# Editing a minibinder against a helix-turn-helix regulator

A tryptophan, set in a helix among arginines and lysines, is the landmark of this site on a helix-turn-helix transcriptional regulator from Desulfobacter.

Target sequence: MSIKETLSVKLEKEYGPVTFGRALWAYRKGEEMTQTELAQALGISSSSLCDLEKGRTIPTVRRAAKIAKQLGQSEKMWVQLAVQDSFTDAGLNYRISVA

Starting minibinder, 85 residues: MKIYEKGISLPSDDRETYLLVPSKDEDEDEENAPAIVVNYYKKKKELKILYYDPNNKISKIEIEKFPRELSFEEVDEYVEKKLGL

Structure prediction before any mutation:
Amino acid sequence: MSIKETLSVKLEKEYGPVTFGRALWAYRKGEEMTQTELAQALGISSSSLCDLEKGRTIPTVRRAAKIAKQLGQSEKMWVQLAVQDSFTDAGLNYRISVA
Amino acid sequence: MKIYEKGISLPSDDRETYLLVPSKDEDEDEENAPAIVVNYYKKKKELKILYYDPNNKISKIEIEKFPRELSFEEVDEYVEKKLGL
Repeated sequence: MSIKETLSVKLEKEYGPVTFGRALWAYRKGEEMTQTELAQALGISSSSLCDLEKGRTIPTVRRAAKIAKQLGQSEKMWVQLAVQDSFTDAGLNYRISVA
Repeated sequence: MKIYEKGISLPSDDRETYLLVPSKDEDEDEENAPAIVVNYYKKKKELKILYYDPNNKISKIEIEKFPRELSFEEVDEYVEKKLGL
């Protein structure tokens, strides 16, 4: 198969892998929601949401799974993002995937 | 070609989302910066583009329906061409 460098590949090369917080931010903007609205939907404060989106707080696996469920989204993807963030925060350069 | 601060492809069961911040100043708060957000909805066969002006104001929304579901690669190519990337 001939593989062209797609937009997604270009973006990952330029900006690194997507983090949990950046994914959550992109989801929210795509849903046309304010931070207050998403925080209310998740049952957390706006400042807690801001911390998550900025990557100042990395959610546990349990919290990531709960957030995915609350968003009606794939548990696998959101958990994988949180676990990858934890490895990155620890200075570990491994690429993590959830089967 | 403009360097974007964020480029996100966020696939899910029904949706593929892209977010691009077209300009970046050193002091600019990302939440208030201009952004382009693209959602491709697989079941609807619909691509929706949100154009965010500064301070979270949406200035334009574009919607396109397709006669068939696009593959991941086809969505990537369409978005790249549409946005001039």

Every structure here, and every verdict on whether binding rises, falls or holds, comes from computation rather than measurement. Each mutant carries one edit to the binder and is compared with the parent, the best design so far.

## L50A

What happens when this strand 4 leucine shrinks to alanine? The mutant is a far poorer predicted binder. L50 rests against target G30 and E32, whereas alanine only grazes E32, and binder Y52 loses its hold on target K29. Leucine's bulk probably supports this whole patch.

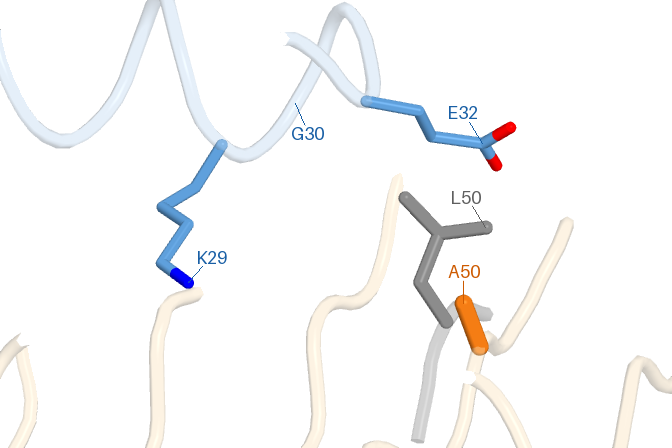
L50A near target K29, G30 and E32, with the old side chain gray, the new one orange and target residues blue. Throughout, dashed lines are the polar contacts of just the one model drawn; a bond that most other predictions lack is treated as absent in the text.

## K6N

How does asparagine fare at position 6, in strand 1? It is predicted to diminish binding greatly. The lysine lies against target W25, while asparagine instead meets target Y15 and forms a backbone hydrogen bond there. A short polar side chain seems unable to replace lysine's hydrocarbon stem beside the tryptophan.

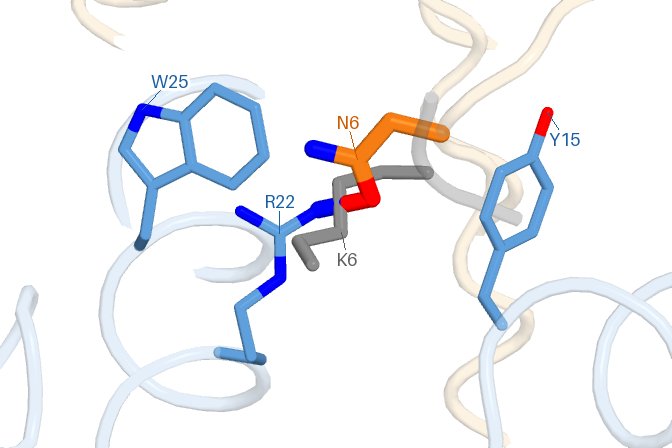
K6N with target Y15, R22 and W25.

## E5K

What does reversing the neighbouring charge do? The predicted effect is negative. Either side chain only brushes target Y15, so direct contacts offer no explanation. Farther away, binder D29 loses its salt bridge to target K54 and binder E31 its hydrogen bond to target W25, though other contacts form.

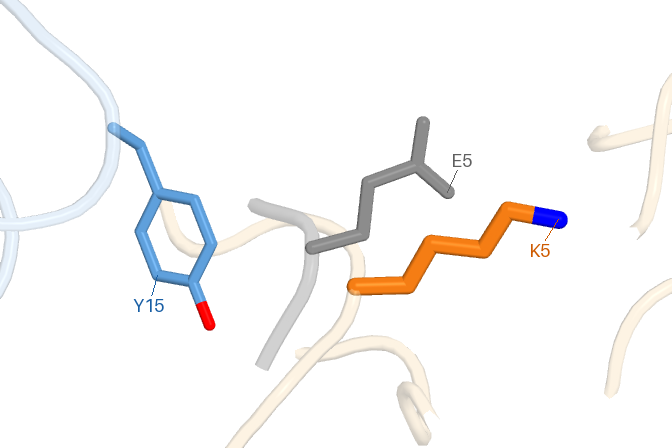
E5K with target Y15.

## Y18H

How does histidine compare with tyrosine in strand 2? It is far inferior by the score. Y18 leans on target L7, but histidine finds no lasting partner, and binder V79 also parts from L7. The smaller, more polar ring probably covers that leucine poorly.

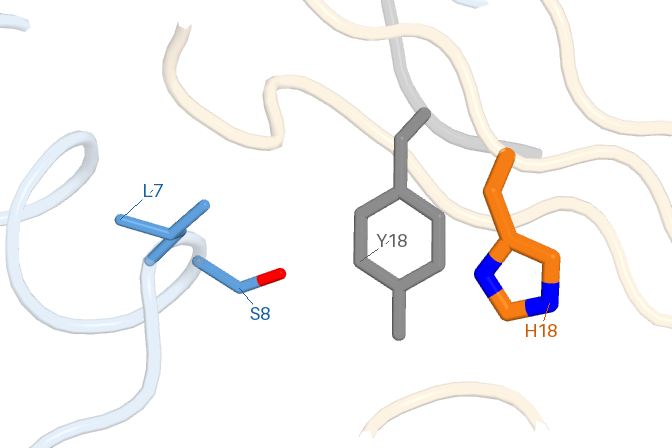
Y18H with target L7 and S8.

## E16Y

What follows when a strand 2 glutamate becomes tyrosine? The mutant is a better predicted binder and becomes the parent. E16 scarcely reaches target S8, and tyrosine has no stable contact, so the benefit may be indirect. Binder L10 gains target V18, and binder D13 and D14 form hydrogen bonds to target S74 and Q73, although some polar contacts elsewhere disappear.

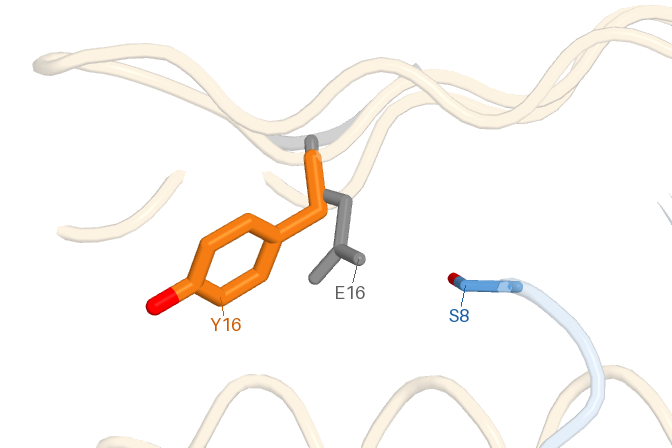
E16Y with target S8.

## Y52W

Does a larger ring in strand 4 make a difference? The predicted effect is neutral, and the parent stays. Both residues lie along target K29 and hydrogen-bond to its backbone. Tryptophan also reaches target E32, with no evident benefit.

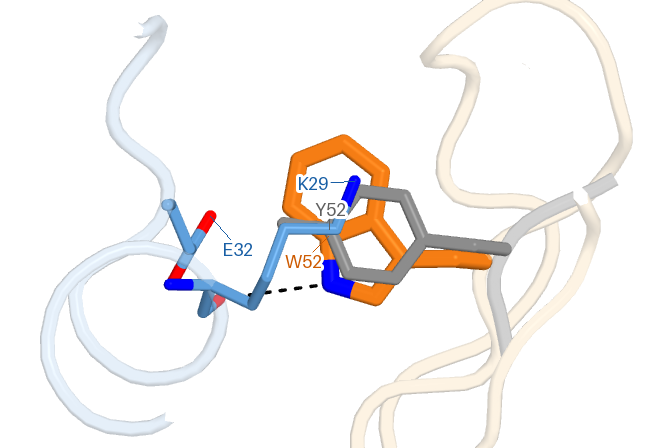
Y52W with target K29 and E32.

## E77N

What comes of removing this charge from the binder's helix? Predicted binding is about the same, so the edit is not kept. Neither glutamate nor asparagine steadily engages the target, which may explain the tolerance.

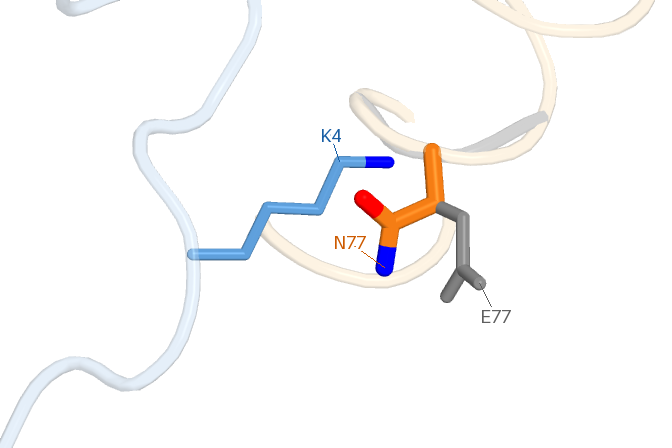
E77N with target K4.

## P11I

What if the strand 1 proline becomes isoleucine? The mutant is about level by the score, and proline remains. Both residues only skim target M77, so isoleucine apparently finds little to bury.

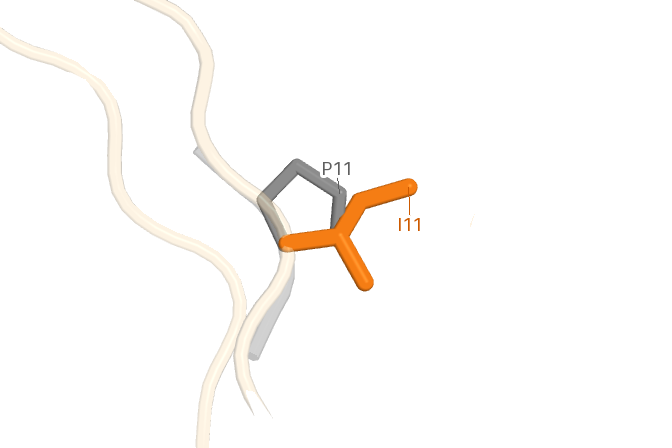
P11I, with no target residue near enough to be drawn.

## Y18V

How does valine do at position 18 of strand 2? This mutant is expected to be a weaker binder. Tyrosine's contact with target L7 gives way to glancing touches on target L7 and L11. Taken with histidine, valine suggests that this position needs reach as well as a nonpolar surface.

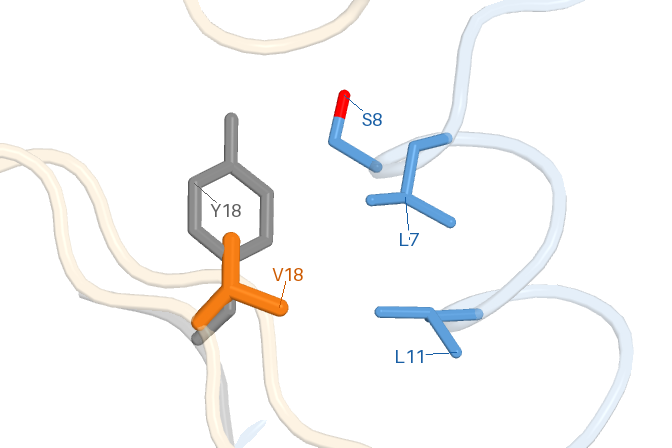
Y18V with target L7, S8 and L11.

## K6I

What does isoleucine do at position 6 of strand 1? It is predicted to boost binding, and it joins E16Y in the parent. In the preceding parent, K6 sits near the like charge of target R22, whereas isoleucine nestles against target R22 and W25. It probably relieves repulsion while supplying nonpolar surface that asparagine lacks. Binder D29 and E31 also recover their bonds to target K54 and W25.

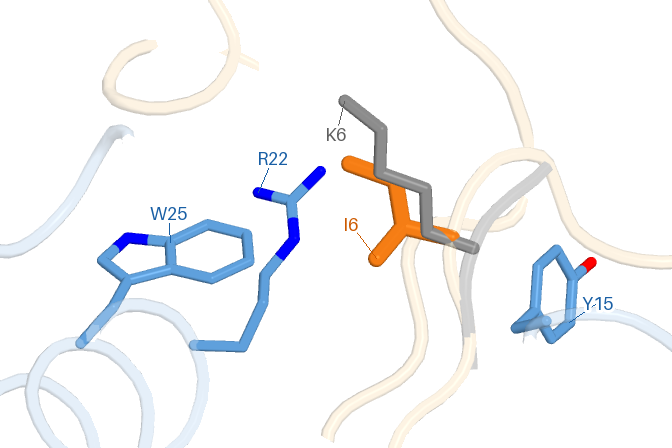
K6I with target Y15, R22 and W25.

## E31D

What is the result of shortening this acid in the binder's loop? The mutant is a comparable predicted binder and is not carried forward. Aspartate keeps the hydrogen bond to target W25 and the salt bridge to target R28. It also pairs with target K29 and avoids the like charge of target E53, yet these apparent advantages bring no clear gain.

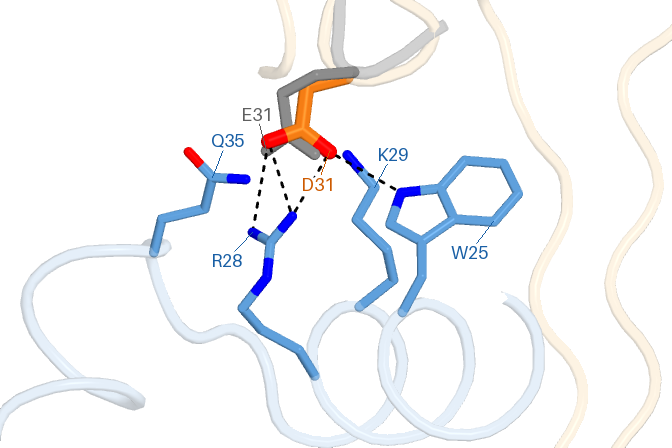
E31D with target W25, R28, K29 and Q35.

## I8F

How does an aromatic ring fare at position 8, in strand 1? It is inferior by the score. Both side chains contact target V18 and R22, but phenylalanine trades target W25 for A26. Binder I6, L19 and L20 lose contacts too, suggesting that the ring unsettles its neighbours.

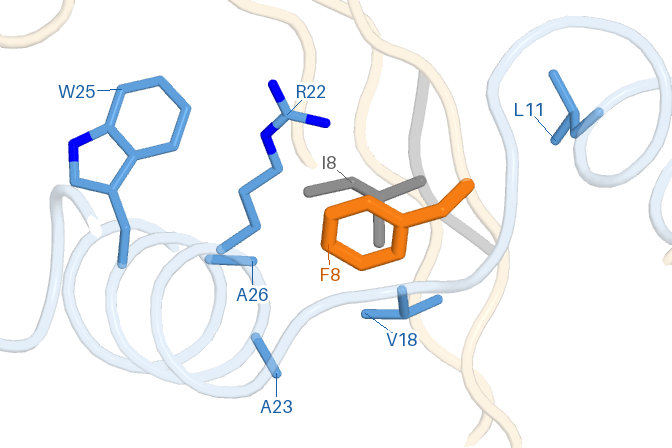
I8F with target V18, R22, W25 and A26.

## E30L

What if leucine replaces this loop glutamate? The predicted effect is strongly negative. E30 touches target W25 and forms salt bridges with target R22 and K54. Leucine lies against target W25, E53 and K54 but cannot pair with a charge. The binder shifts, and its K2 and Y4 let go of target Y15, plausibly because an electrostatic anchor is gone.

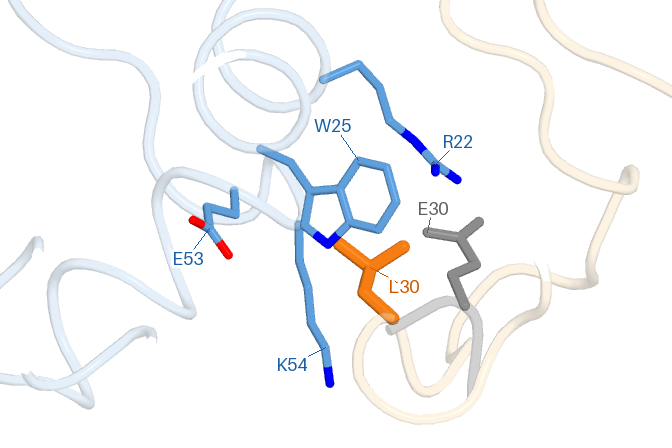
E30L with target R22, W25, E53 and K54.

## T17I

Does making this strand 2 threonine nonpolar matter? Binding is expected to stay much the same, and the parent is retained. Threonine hardly meets target A26, while isoleucine settles against target A26 and Y27. Losses elsewhere, including that between binder L10 and target V18, may offset the gain.

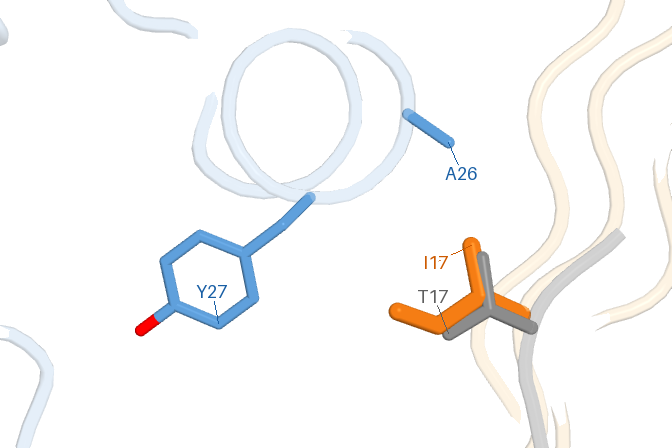
T17I with target A26 and Y27.

## L50K

How does lysine serve at position 50 of strand 4? The mutant is expected to be a much weaker binder. Lysine forms a salt bridge with target E32 but gives up leucine's contact with target G30. Alanine loses that contact too, so covering the glycine seems to matter more than pairing with the acid.

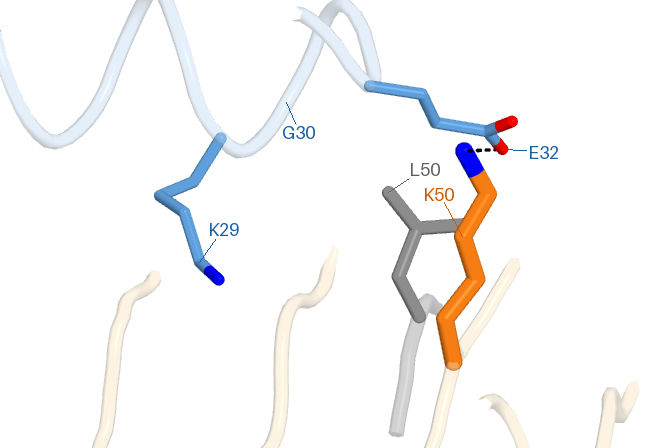
L50K with target K29, G30 and E32.

## D76W

What happens when tryptophan replaces this aspartate in the binder's helix? The edit is predicted to diminish binding sharply. D76 hydrogen-bonds to target T6 and S8 and to the backbone of target L7 and S8. Tryptophan offers only nonpolar contact with target L7 and L11, and the binder changes position. A small carboxylate suits the free backbone NH groups at the start of a helix, a role the ring presumably cannot fill.

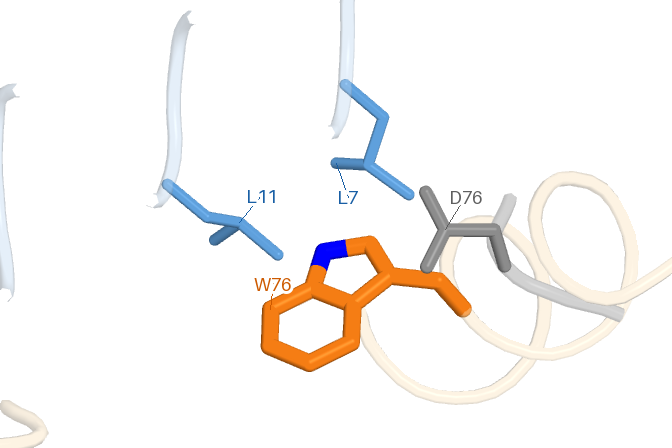
D76W with target L7 and L11, the old binder laid onto the new pose.

## L20D

What does an acid do in place of this strand 2 leucine? It makes a far poorer predicted binder. L20 sits against target L11, while aspartate holds no steady contact, and binder I6 slips off target W25. A charge is probably costly beside this nonpolar surface.

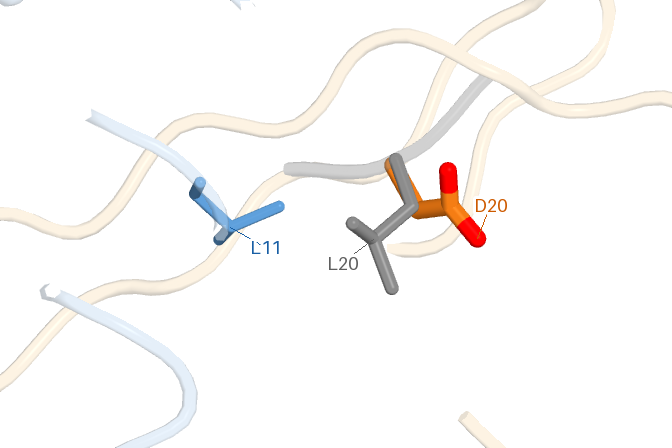
L20D with target L11.

## E80F

How does phenylalanine compare with glutamate at position 80 of the helix? The two are roughly equal by the score, so glutamate stays. The ring keeps contact with target L7 but forfeits salt bridges to target K4 and K10. Those bridges may be worth little, or the ring may compensate for them.

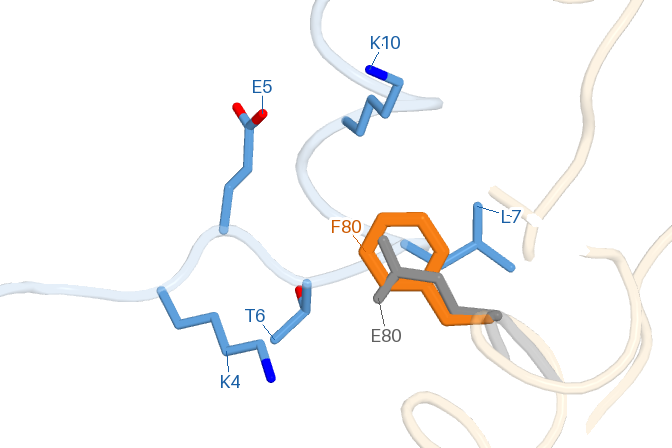
E80F with target K4, L7 and K10.

## E30S

What does serine do at loop position 30? The predicted effect is negative. Serine still touches target W25, but the salt bridges to target R22 and K54 vanish, and binder D29 and E31 lose polar contacts. Since leucine also falls short, the charge is probably what counts.

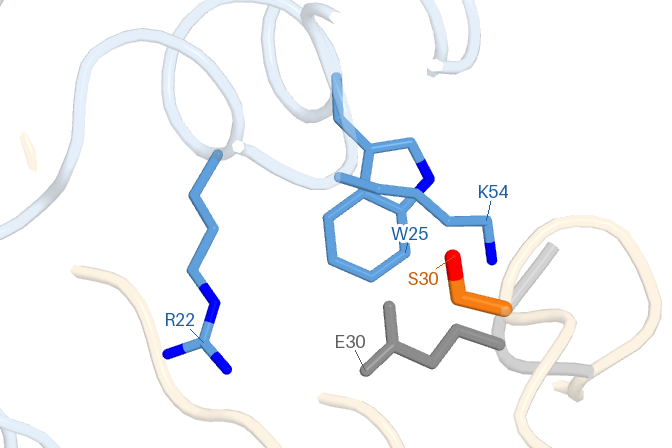
E30S with target R22, W25 and K54.

## What this target wants

The best design carries E16Y and K6I, and it is a far better predicted binder than the start, with a confidently modelled interface.

Final sequence: MKIYEIGISLPSDDRYTYLLVPSKDEDEDEENAPAIVVNYYKKKKELKILYYDPNNKISKIEIEKFPRELSFEEVDEYVEKKLGL

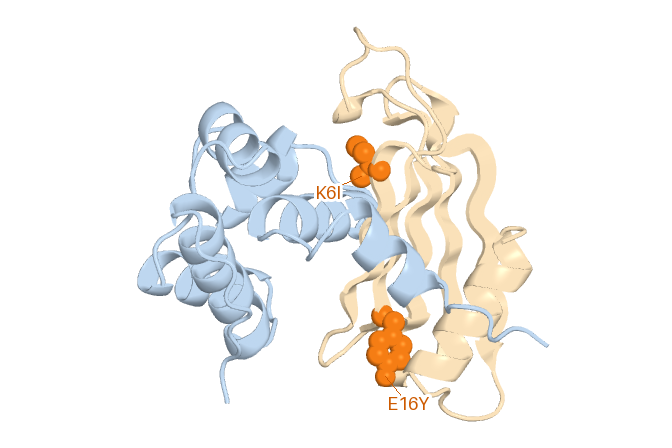
The whole final complex, with the target pale blue, the binder pale orange and the side chains changed by K6I and E16Y as orange spheres.

The predictions favor a sheet of well-fitted, largely nonpolar side chains. Binder I6 and I8 meet target R22 and W25, binder Y18 and L20 cover target L7 and L11, and binder L50 lies over target G30. They also favor tyrosine over glutamate at binder position 16, though no direct contact explains why.

Acids appear to anchor this surface, with binder E30 pairing with target R22 and K54, and binder D76 bonding to the target around T6 and S8. Binder positions 11, 17, 31, 52, 77 and 80 tolerate the edits tried, and added contacts there bring no clear predicted gain.

The predictions disfavor shrinking binder Y18 or L50, charging L20 or L50, enlarging I8, and placing lysine at position 5 or asparagine at 6. They likewise weigh against trading the acid at binder position 30 or 76 for nonpolar bulk.